# Shaping a minibinder against bacterial archease

The starting design is a 64-residue helical minibinder that lies across strands of a bacterial archease (the target sequence may be one domain of the protein).

Target sequence: MPFEYFEVTAEVGIRAWGSTLSEAFAEAARALFELMVDTRSVRPQKTLSLELSAESLEVLVADWLNRLILERDRTGCVFSEFHVAVTPHKQGFTLIGEICGEPLDRARHDPRIDVKAVTYNHLRVLQQPDRVQVECVLDI

Starting design: MSEEQKKVLQELADKAKNAKSHEELREIFKEFVKFVDANQEDIDPKGDPEYRAVVAAFIEKSQQ

A model of the two together, with the target as the first chain:
């Protein structure tokens, strides 16, 4: 008899870009949070700074975005400003980030999708002389 | 790094340590990002003490 099963786990892909690694990583973070809240309503009152290292840009971008999800969960904050410096070195890359936001206010921030994690499917960092593009798939 | 590049990083670290507001710290971080993006080939983010001083200033400030 004809019947089928369907997947209940939803995914969404981010494609973000800029003229530099730092710009592309910042835009990926913005894209992540715009899925979850109305970032225009988030006041940049609290600043958090962080540093990461990874052997590849793909691991670094996944670690960056997953760290932001962790900081959301740890602090109860949502963020609207993302500033990043990505610097290569002999064994890989480092990232210093600054994110700014405030505690979640359900009435004002218009909560949307809950993103659970960045997956390693379709995780890519494409570099050209004047363009860097980040692609990743999010587990929602 | 050149002596000029070291001086810029020293000034950024000093600015970050002395920032009085979130808005001021954010603008200093943007300056740092622009500097890094323009000078990536000359920077060792693990070994250059001037770079490490900037990072330390931002981390310490975020804990206040």
């Amino acid at each position: 008899m004809p019947f089928e099963y369907f997947e209940v786990t939803a995914e969404v892909g981010i494609r973000a870009w800029g003229s530099t690694l730092s710009e592309a990583f910042a835009e990926a973070a913005r894209a992540l949070f715009e899925l979850m809240v109305d970032t225009r309503s988030v006041r940049p009152q609290k600043t958090l700074s962080l540093e990461l290292s990874a052997e590849s840009l793909e691991v670094l971008v996944a670690d960056w975005l997953n760290r932001l999800i962790l900081e959301r969960d740890r602090t109860g904050c949502v963020f609207s400003e993302f500033h990043v410096a990505v610097t290569p070195h002999k064994q890989g890359f480092t990232l210093i980030g600054e994110i700014c936001g405030e505690p979640l206010d359900r009435a004002r921030h218009d909560p949307r999708i809950d993103v659970k994690a960045v997956t390693y499917n379709h995780l890519r960092v494409l570099q050209q002389p004047d363009r860097v593009q980040v692609e990743c798939v999010l587990d929602i | 790094m050149s002596e000029e590049q070291k001086k810029v990083l020293q000034e950024l670290a000093d600015k970050a340590k002395n920032a009085k507001s979130h808005e001021e710290l954010r603008e200093i971080f943007k300056e740092f990002v622009k500097f890094v993006d323009a000078n990536q080939e000359d920077i060792d983010p693990k070994g250059d003490p001037e770079y490490r001083a900037v990072v330390a200033a931002f981390i310490e400030k975020s804990q206040q």

Binder helix 2 sets F29, F32, V33 and V36 against a patch around target H83, A85 and I96, while binder R26 pairs with target E81. The following loop covers target T87, H89 and T94, and helix 3 reaches target L48, S49 and E51. All structures and outcomes here come from computational prediction, and none has been confirmed by experiment. Each step modifies the parent sequence, meaning the best design so far, and is compared with it.

## 1. D37->L

With D37->L in binder helix 2, predicted affinity is about the same, and the parent sequence stays. The aspartate hydrogen-bonds to target T20 and S22, whereas leucine only grazes target S22 and A85 to T87. Those hydrogen bonds appear to add little, perhaps because water satisfies the hydroxyls equally well.

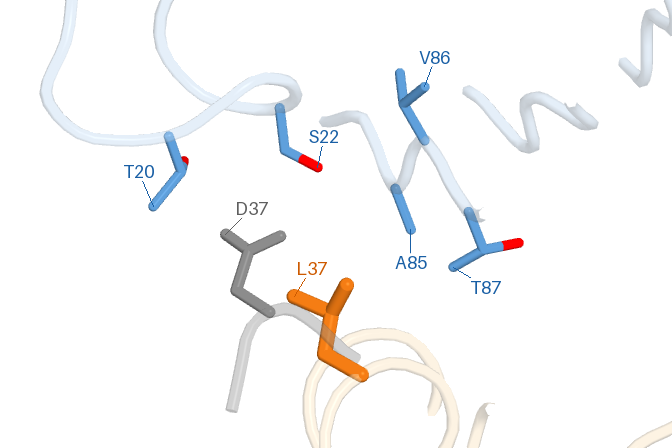
D37->L, with the old side chain in gray, the new one in orange, and target T20, S22, A85, V86 and T87 in blue. Only one of the repeated predictions is pictured each time, with dashes for its possible hydrogen bonds; only those that persist from model to model count as bonds in the text.

## 2. Q40->I

Q40->I, at the end of binder helix 2, ranks better and is carried forward. The position gives up a hydrogen bond to the backbone of target V86 but still rests against target P88. A branched nonpolar side chain may suit the proline ring better than a flexible amide does.

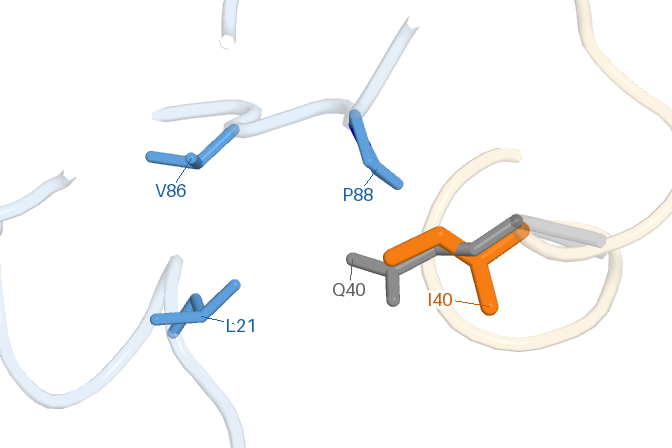
Q40->I beside target L21, V86 and P88.

## 3. D44->E, K46->N and S62->D

Combining D44->E and K46->N in the binder loop with S62->D in helix 3 weakens predicted binding, so none is kept. Binder E44 stays peripheral, and D62 adds a hydrogen bond to the backbone of target S49. Binder N46 loses lysine's hydrogen bond to target S53 and its packing against target H89 and T94. Shorter reach is a plausible cost, though it is not isolated here.

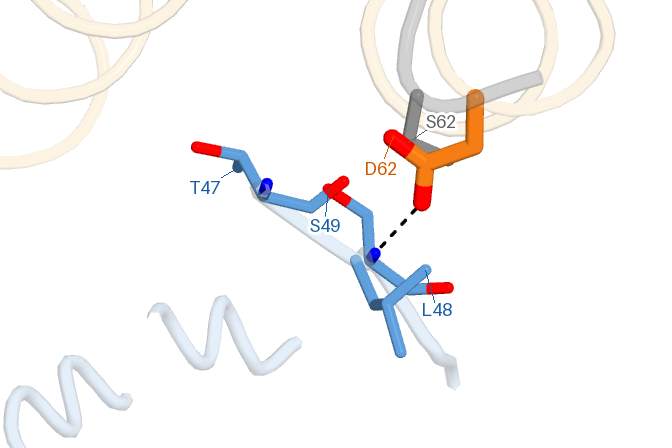
S62->D with target T47, L48 and S49.

## 4. V33->N

V33->N, midway along binder helix 2, is predicted to be highly damaging and is dropped. Valine lies against target V84, while asparagine hydrogen-bonds to that residue's backbone. Binder K30, F32 and V36 all lose packing contacts, suggesting that a polar group unsettles this central patch by more than a hydrogen bond repays.

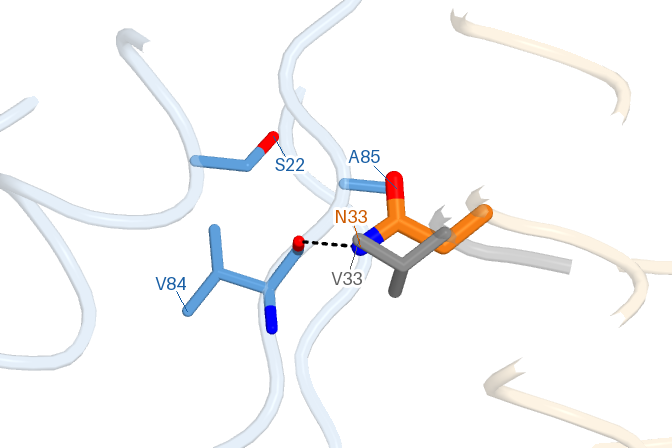
V33->N near target S22, V84 and A85.

## 5. R26->Y, Y51->N and F58->K

The binder with R26->Y in helix 2 and Y51->N and F58->K in helix 3 ranks far worse and is discarded. In the parent sequence, R26 forms a salt bridge with target E81, while Y51 and F58 only skim the target. The variant cannot be placed reliably. Losing the arginine could matter, as could losing aromatic rings that may support the binder's fold.

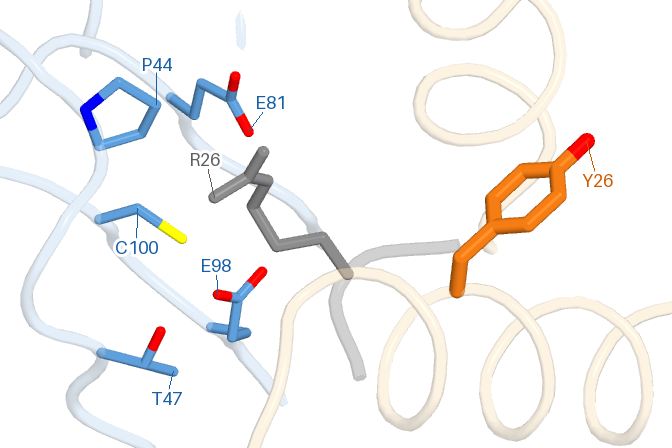
R26->Y with target P44, T47, E81, E98 and C100.

## 6. V33->I

Predicted affinity is higher with V33->I, which joins the parent sequence. Where the binder's valine meets only target V84, isoleucine spans target H83, V84 and A85. Taken with step 4, this suggests that the site favors nonpolar bulk and has room for an extra carbon.

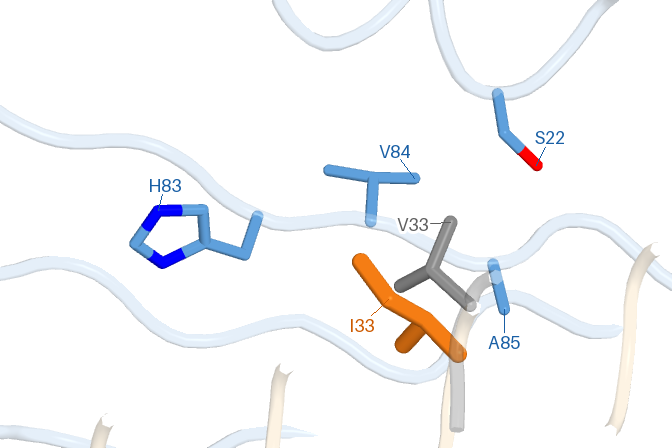
V33->I alongside target S22, H83, V84 and A85.

## 7. R26->A

R26->A in binder helix 2 is predicted to bind worse, so arginine stays. Its long side chain pairs with target E81, hydrogen-bonds to the backbone of target P44, and lies against target P44, E98 and C100. Alanine merely brushes target E98. Nearby binder H22 gains contacts, but apparently too little to replace that reach and charge.

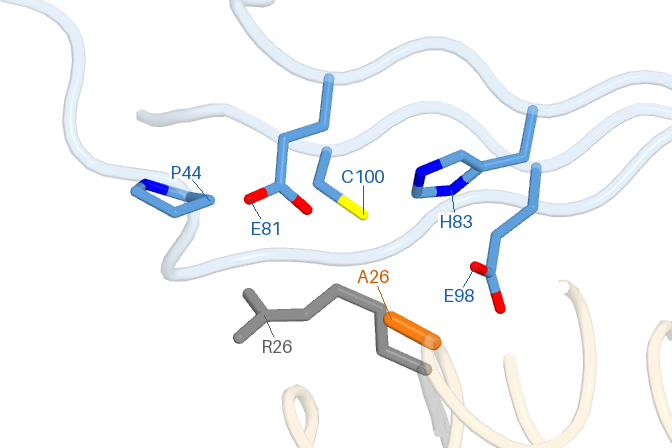
R26->A among target P44, E81, H83, E98 and C100.

## 8. K30->L, I43->P and P45->N

Predicted binding is much weaker with K30->L in binder helix 2 plus I43->P and P45->N in the loop, and the set is rejected. Beforehand, binder K30 leans on target H83, binder I43 makes little contact, and binder P45 nestles among target T87, P88, H89 and T94. No dependable arrangement emerges for the variant. Because proline restricts the backbone, moving it may reshape the loop.

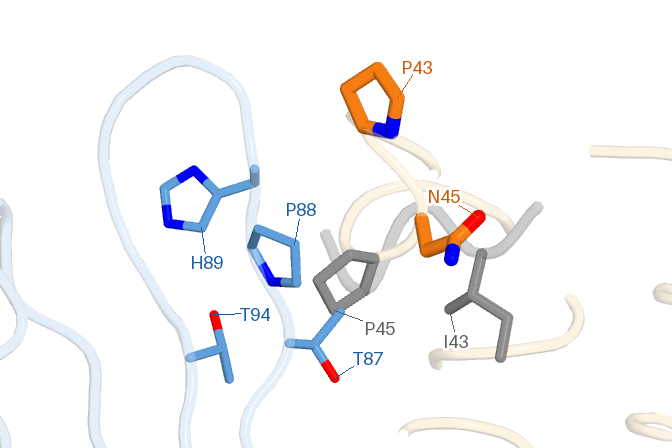
P45->N and I43->P near target T87, P88, H89 and T94.

## 9. H22->L

H22->L, early in binder helix 2, ranks worse and is not retained. Histidine touches target Q45 and T47 and hydrogen-bonds to the latter. Leucine keeps only the contact with target Q45, so this polar edge seems to prefer a side chain that can form hydrogen bonds.

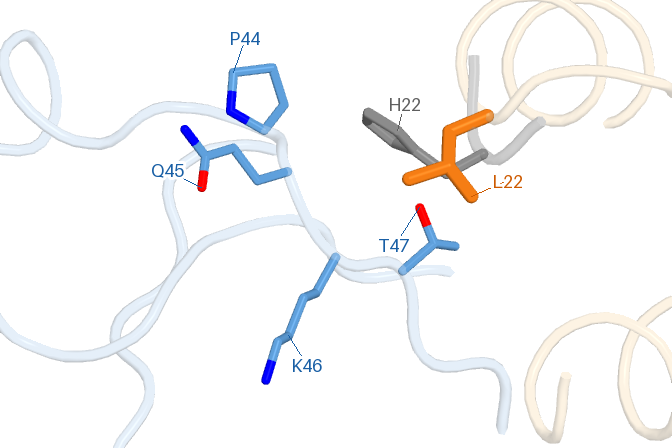
H22->L beside target P44, Q45, K46 and T47.

## 10. D37->E

D37->E is predicted to be tolerated, with essentially no change in rank, and the parent sequence stands. Either acid at this binder position hydrogen-bonds to target S22. As in step 1, the position seems permissive.

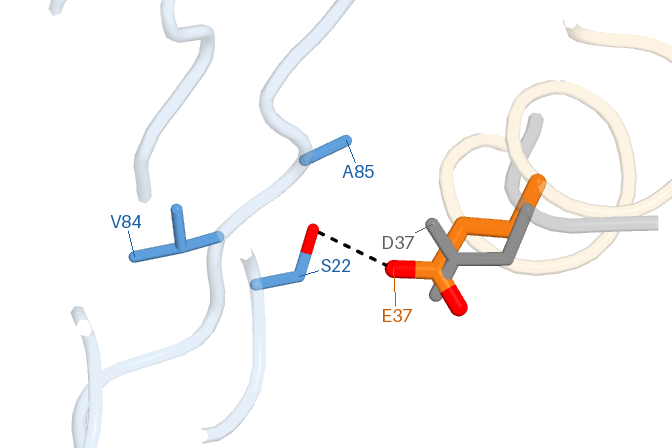
D37->E with target S22, V84 and A85.

## 11. V8->I, D37->E and I40->E

Together, V8->I in binder helix 1 and D37->E and I40->E in helix 2 lower predicted affinity and are set aside. Binder position 8 has no stable contact with the target, and position 37 loses its hydrogen bond to target S22. Binder E40 still meets target P88 but leaves target T87. A charge may suit that surface poorly, though the other replacements could contribute.

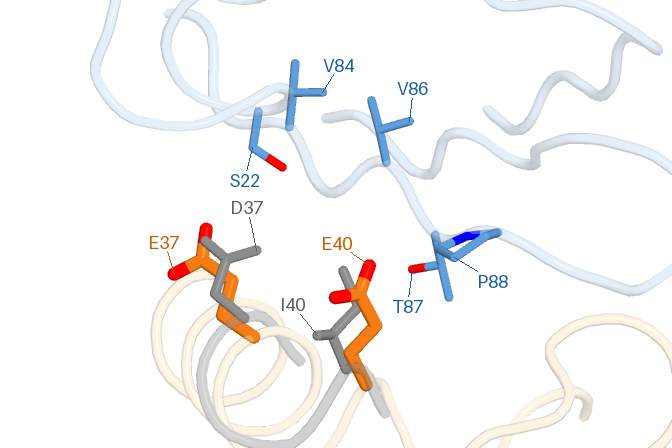
I40->E and D37->E near target S22, V84, V86, T87 and P88.

## 12. V8->I

On its own, V8->I in binder helix 1 ranks worse and is not adopted. Neither side chain steadily touches the target, so the contacts do not explain the result. It does mean that the decline in step 11 cannot simply be assigned to I40->E.

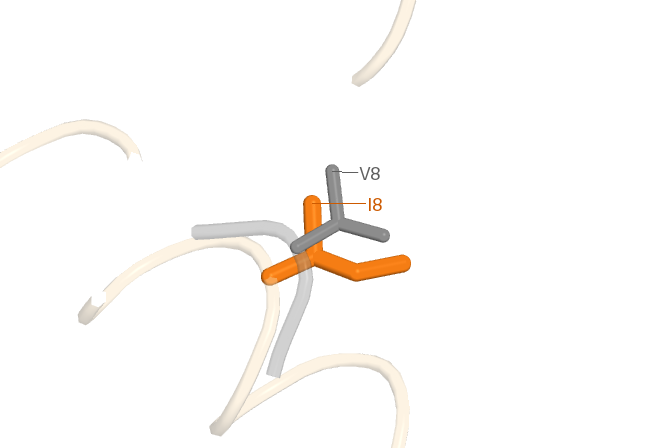
V8->I, with no target residue close enough to be drawn.

## 13. V8->I, D37->E and F58->L

V8->I and D37->E, combined with F58->L in binder helix 3, are predicted to be advantageous, and all three enter the parent sequence. Binder I8 remains off the interface, E37 lacks the hydrogen bond to target S22, and L58 grazes target S49 as phenylalanine does. Elsewhere, binder R26 trades its salt bridge with target E81 for a hydrogen bond to target T47. Neither of the first two replacements helps alone, which points to an indirect effect of F58->L or of the combination.

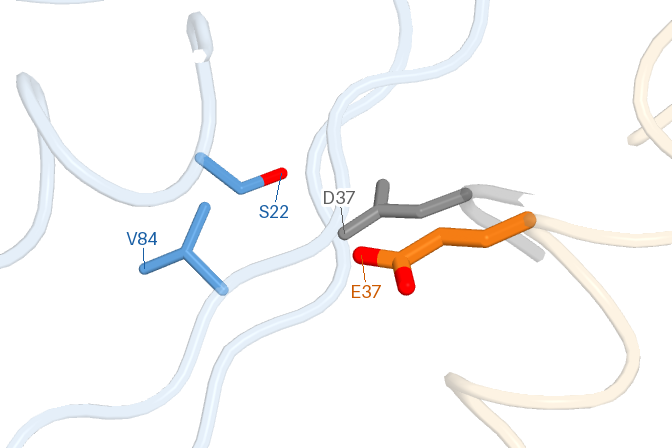
D37->E beside target S22 and V84.

## 14. L58->F

The reversal L58->F gives weaker predicted binding, so leucine remains and earns credit in this background. Both side chains only brush target S49. With phenylalanine, binder R26 regains its salt bridge with target E81, while binder H22 and R26 lose hydrogen bonds to target T47. Leucine may let the helices settle more favorably against that strand.

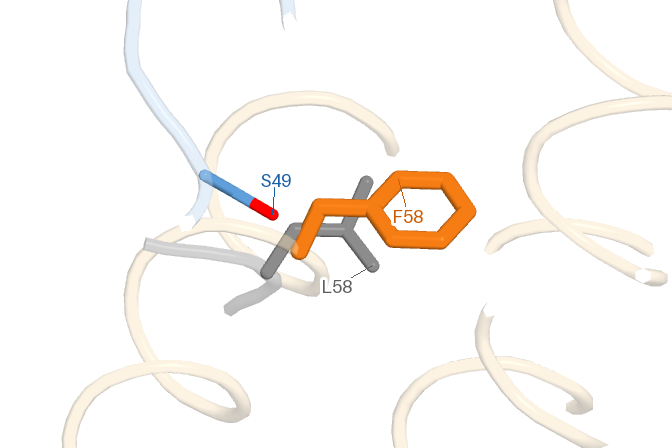
L58->F next to target S49.

## 15. F29->R, I40->M and R52->N

A binder carrying F29->R and I40->M in helix 2 and R52->N in helix 3 is predicted to bind far worse and is discarded. The replacements remove a ring lying on target H83, I96, G97 and E98, an isoleucine against target T87 and P88, and a salt bridge with target E51. The variant's placement is too uncertain to read new contacts. Burying a charge at binder position 29 is a likely problem, but is not tested separately.

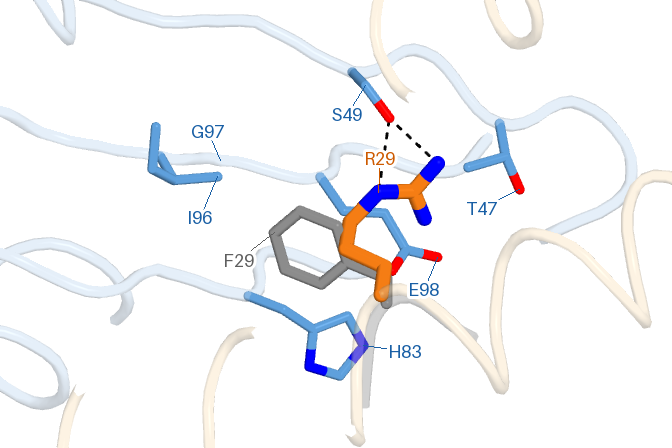
F29->R among target T47, S49, H83, I96, G97 and E98.

## 16. E37->D, K46->E and L58->F

Predicted affinity is far lower when the reversals E37->D and L58->F accompany K46->E in the binder loop, and the parent sequence is retained. Binder D37 recovers contacts with target T20 and S22, while binder E46 hydrogen-bonds to target H89 instead of S53. Binder F58 remains marginal at the interface. The charge reversal may hurt, but L58->F is already unfavorable alone.

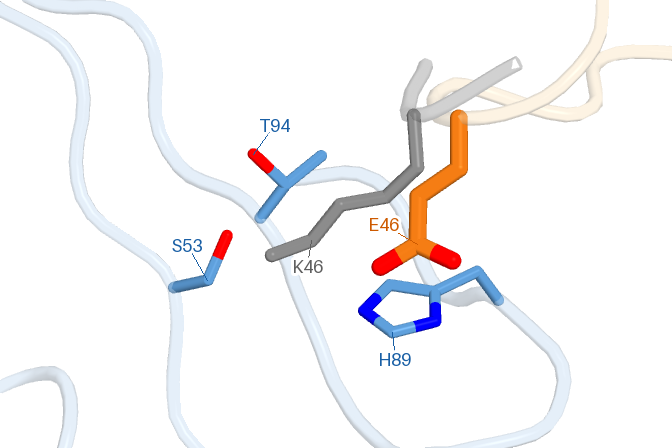
K46->E with target S53, H89 and T94.

## 17. R26->Q, I40->K and K46->N

R26->Q and I40->K in binder helix 2, with K46->N in the loop, rank far worse and are dropped. Binder Q26 preserves arginine's packing but not its hydrogen bonds to target P44 and T47. Binder K40 exchanges packing against target T87 and P88 for a hydrogen bond to the backbone of target V86, and binder N46 no longer bonds to target S53. These separate losses may add up.

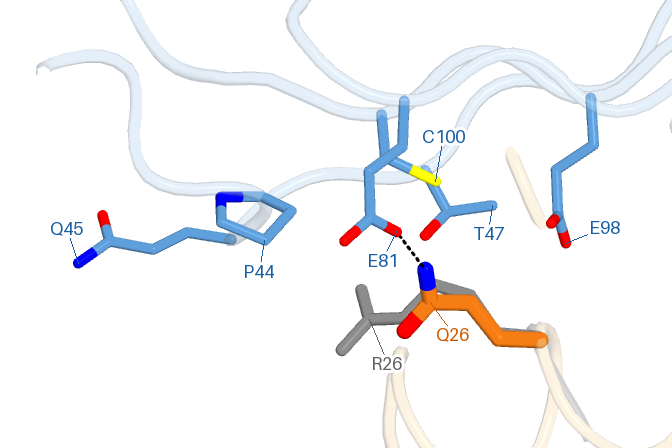
R26->Q near target P44, Q45, T47, E81, E98 and C100.

## 18. R52->P

R52->P in binder helix 3 is predicted to be severely damaging, so arginine is kept. The salt bridge with target E51 disappears, and proline makes no lasting target contact. Proline also lacks the backbone NH used in helical hydrogen bonding, so the cost may reflect a distorted helix as well as the missing charge.

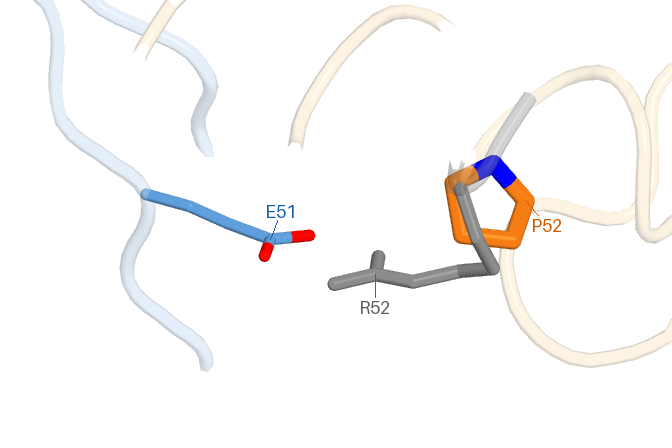
R52->P beside target E51.

## The final design and what the target favors

The best design comes from step 13 and carries V8->I, V33->I, D37->E, Q40->I and F58->L. It ranks far better than the start, and its interface is predicted with confidence.

Final sequence: MSEEQKKILQELADKAKNAKSHEELREIFKEFIKFVEANIEDIDPKGDPEYRAVVAALIEKSQQ

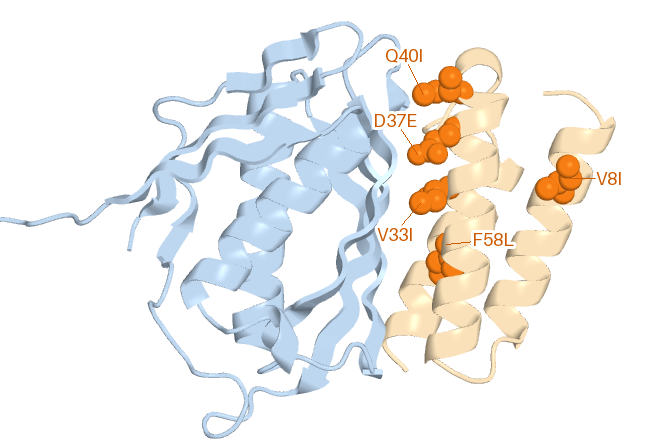
The whole final complex, with the target in pale blue, the binder in pale orange, and side chains that differ from the start as orange spheres.

The predictions favor a nonpolar face on binder helix 2, with isoleucine at position 33 near target A85 and at position 40 against target T87 and P88. Binder F29 and F32 cover target I96, P45 seats the loop against target T87, H89 and T94, and V55, I59 and S62 follow the strand from target L48 to E51. The case for these latter residues rests mainly on contacts, since none is replaced alone.

Around that face, the predictions favor polar side chains with enough reach: binder H22 and R26 at target T47, binder R52 at target E51 and, less certainly, binder K46 at target S53. Binder position 37 accepts either acid or leucine, while position 58 prefers leucine to phenylalanine in the final background despite little direct contact.

The single binder replacements argue against asparagine at 33, alanine at 26, leucine at 22 and proline at 52, and isoleucine at 8 is unfavorable alone even though the final design carries it. Combined replacements also caution against charges at 29 or 40, replacing lysine at 46, and moving the loop proline. Within the nonpolar face, predicted binding benefits more from close packing than from an added hydrogen bond.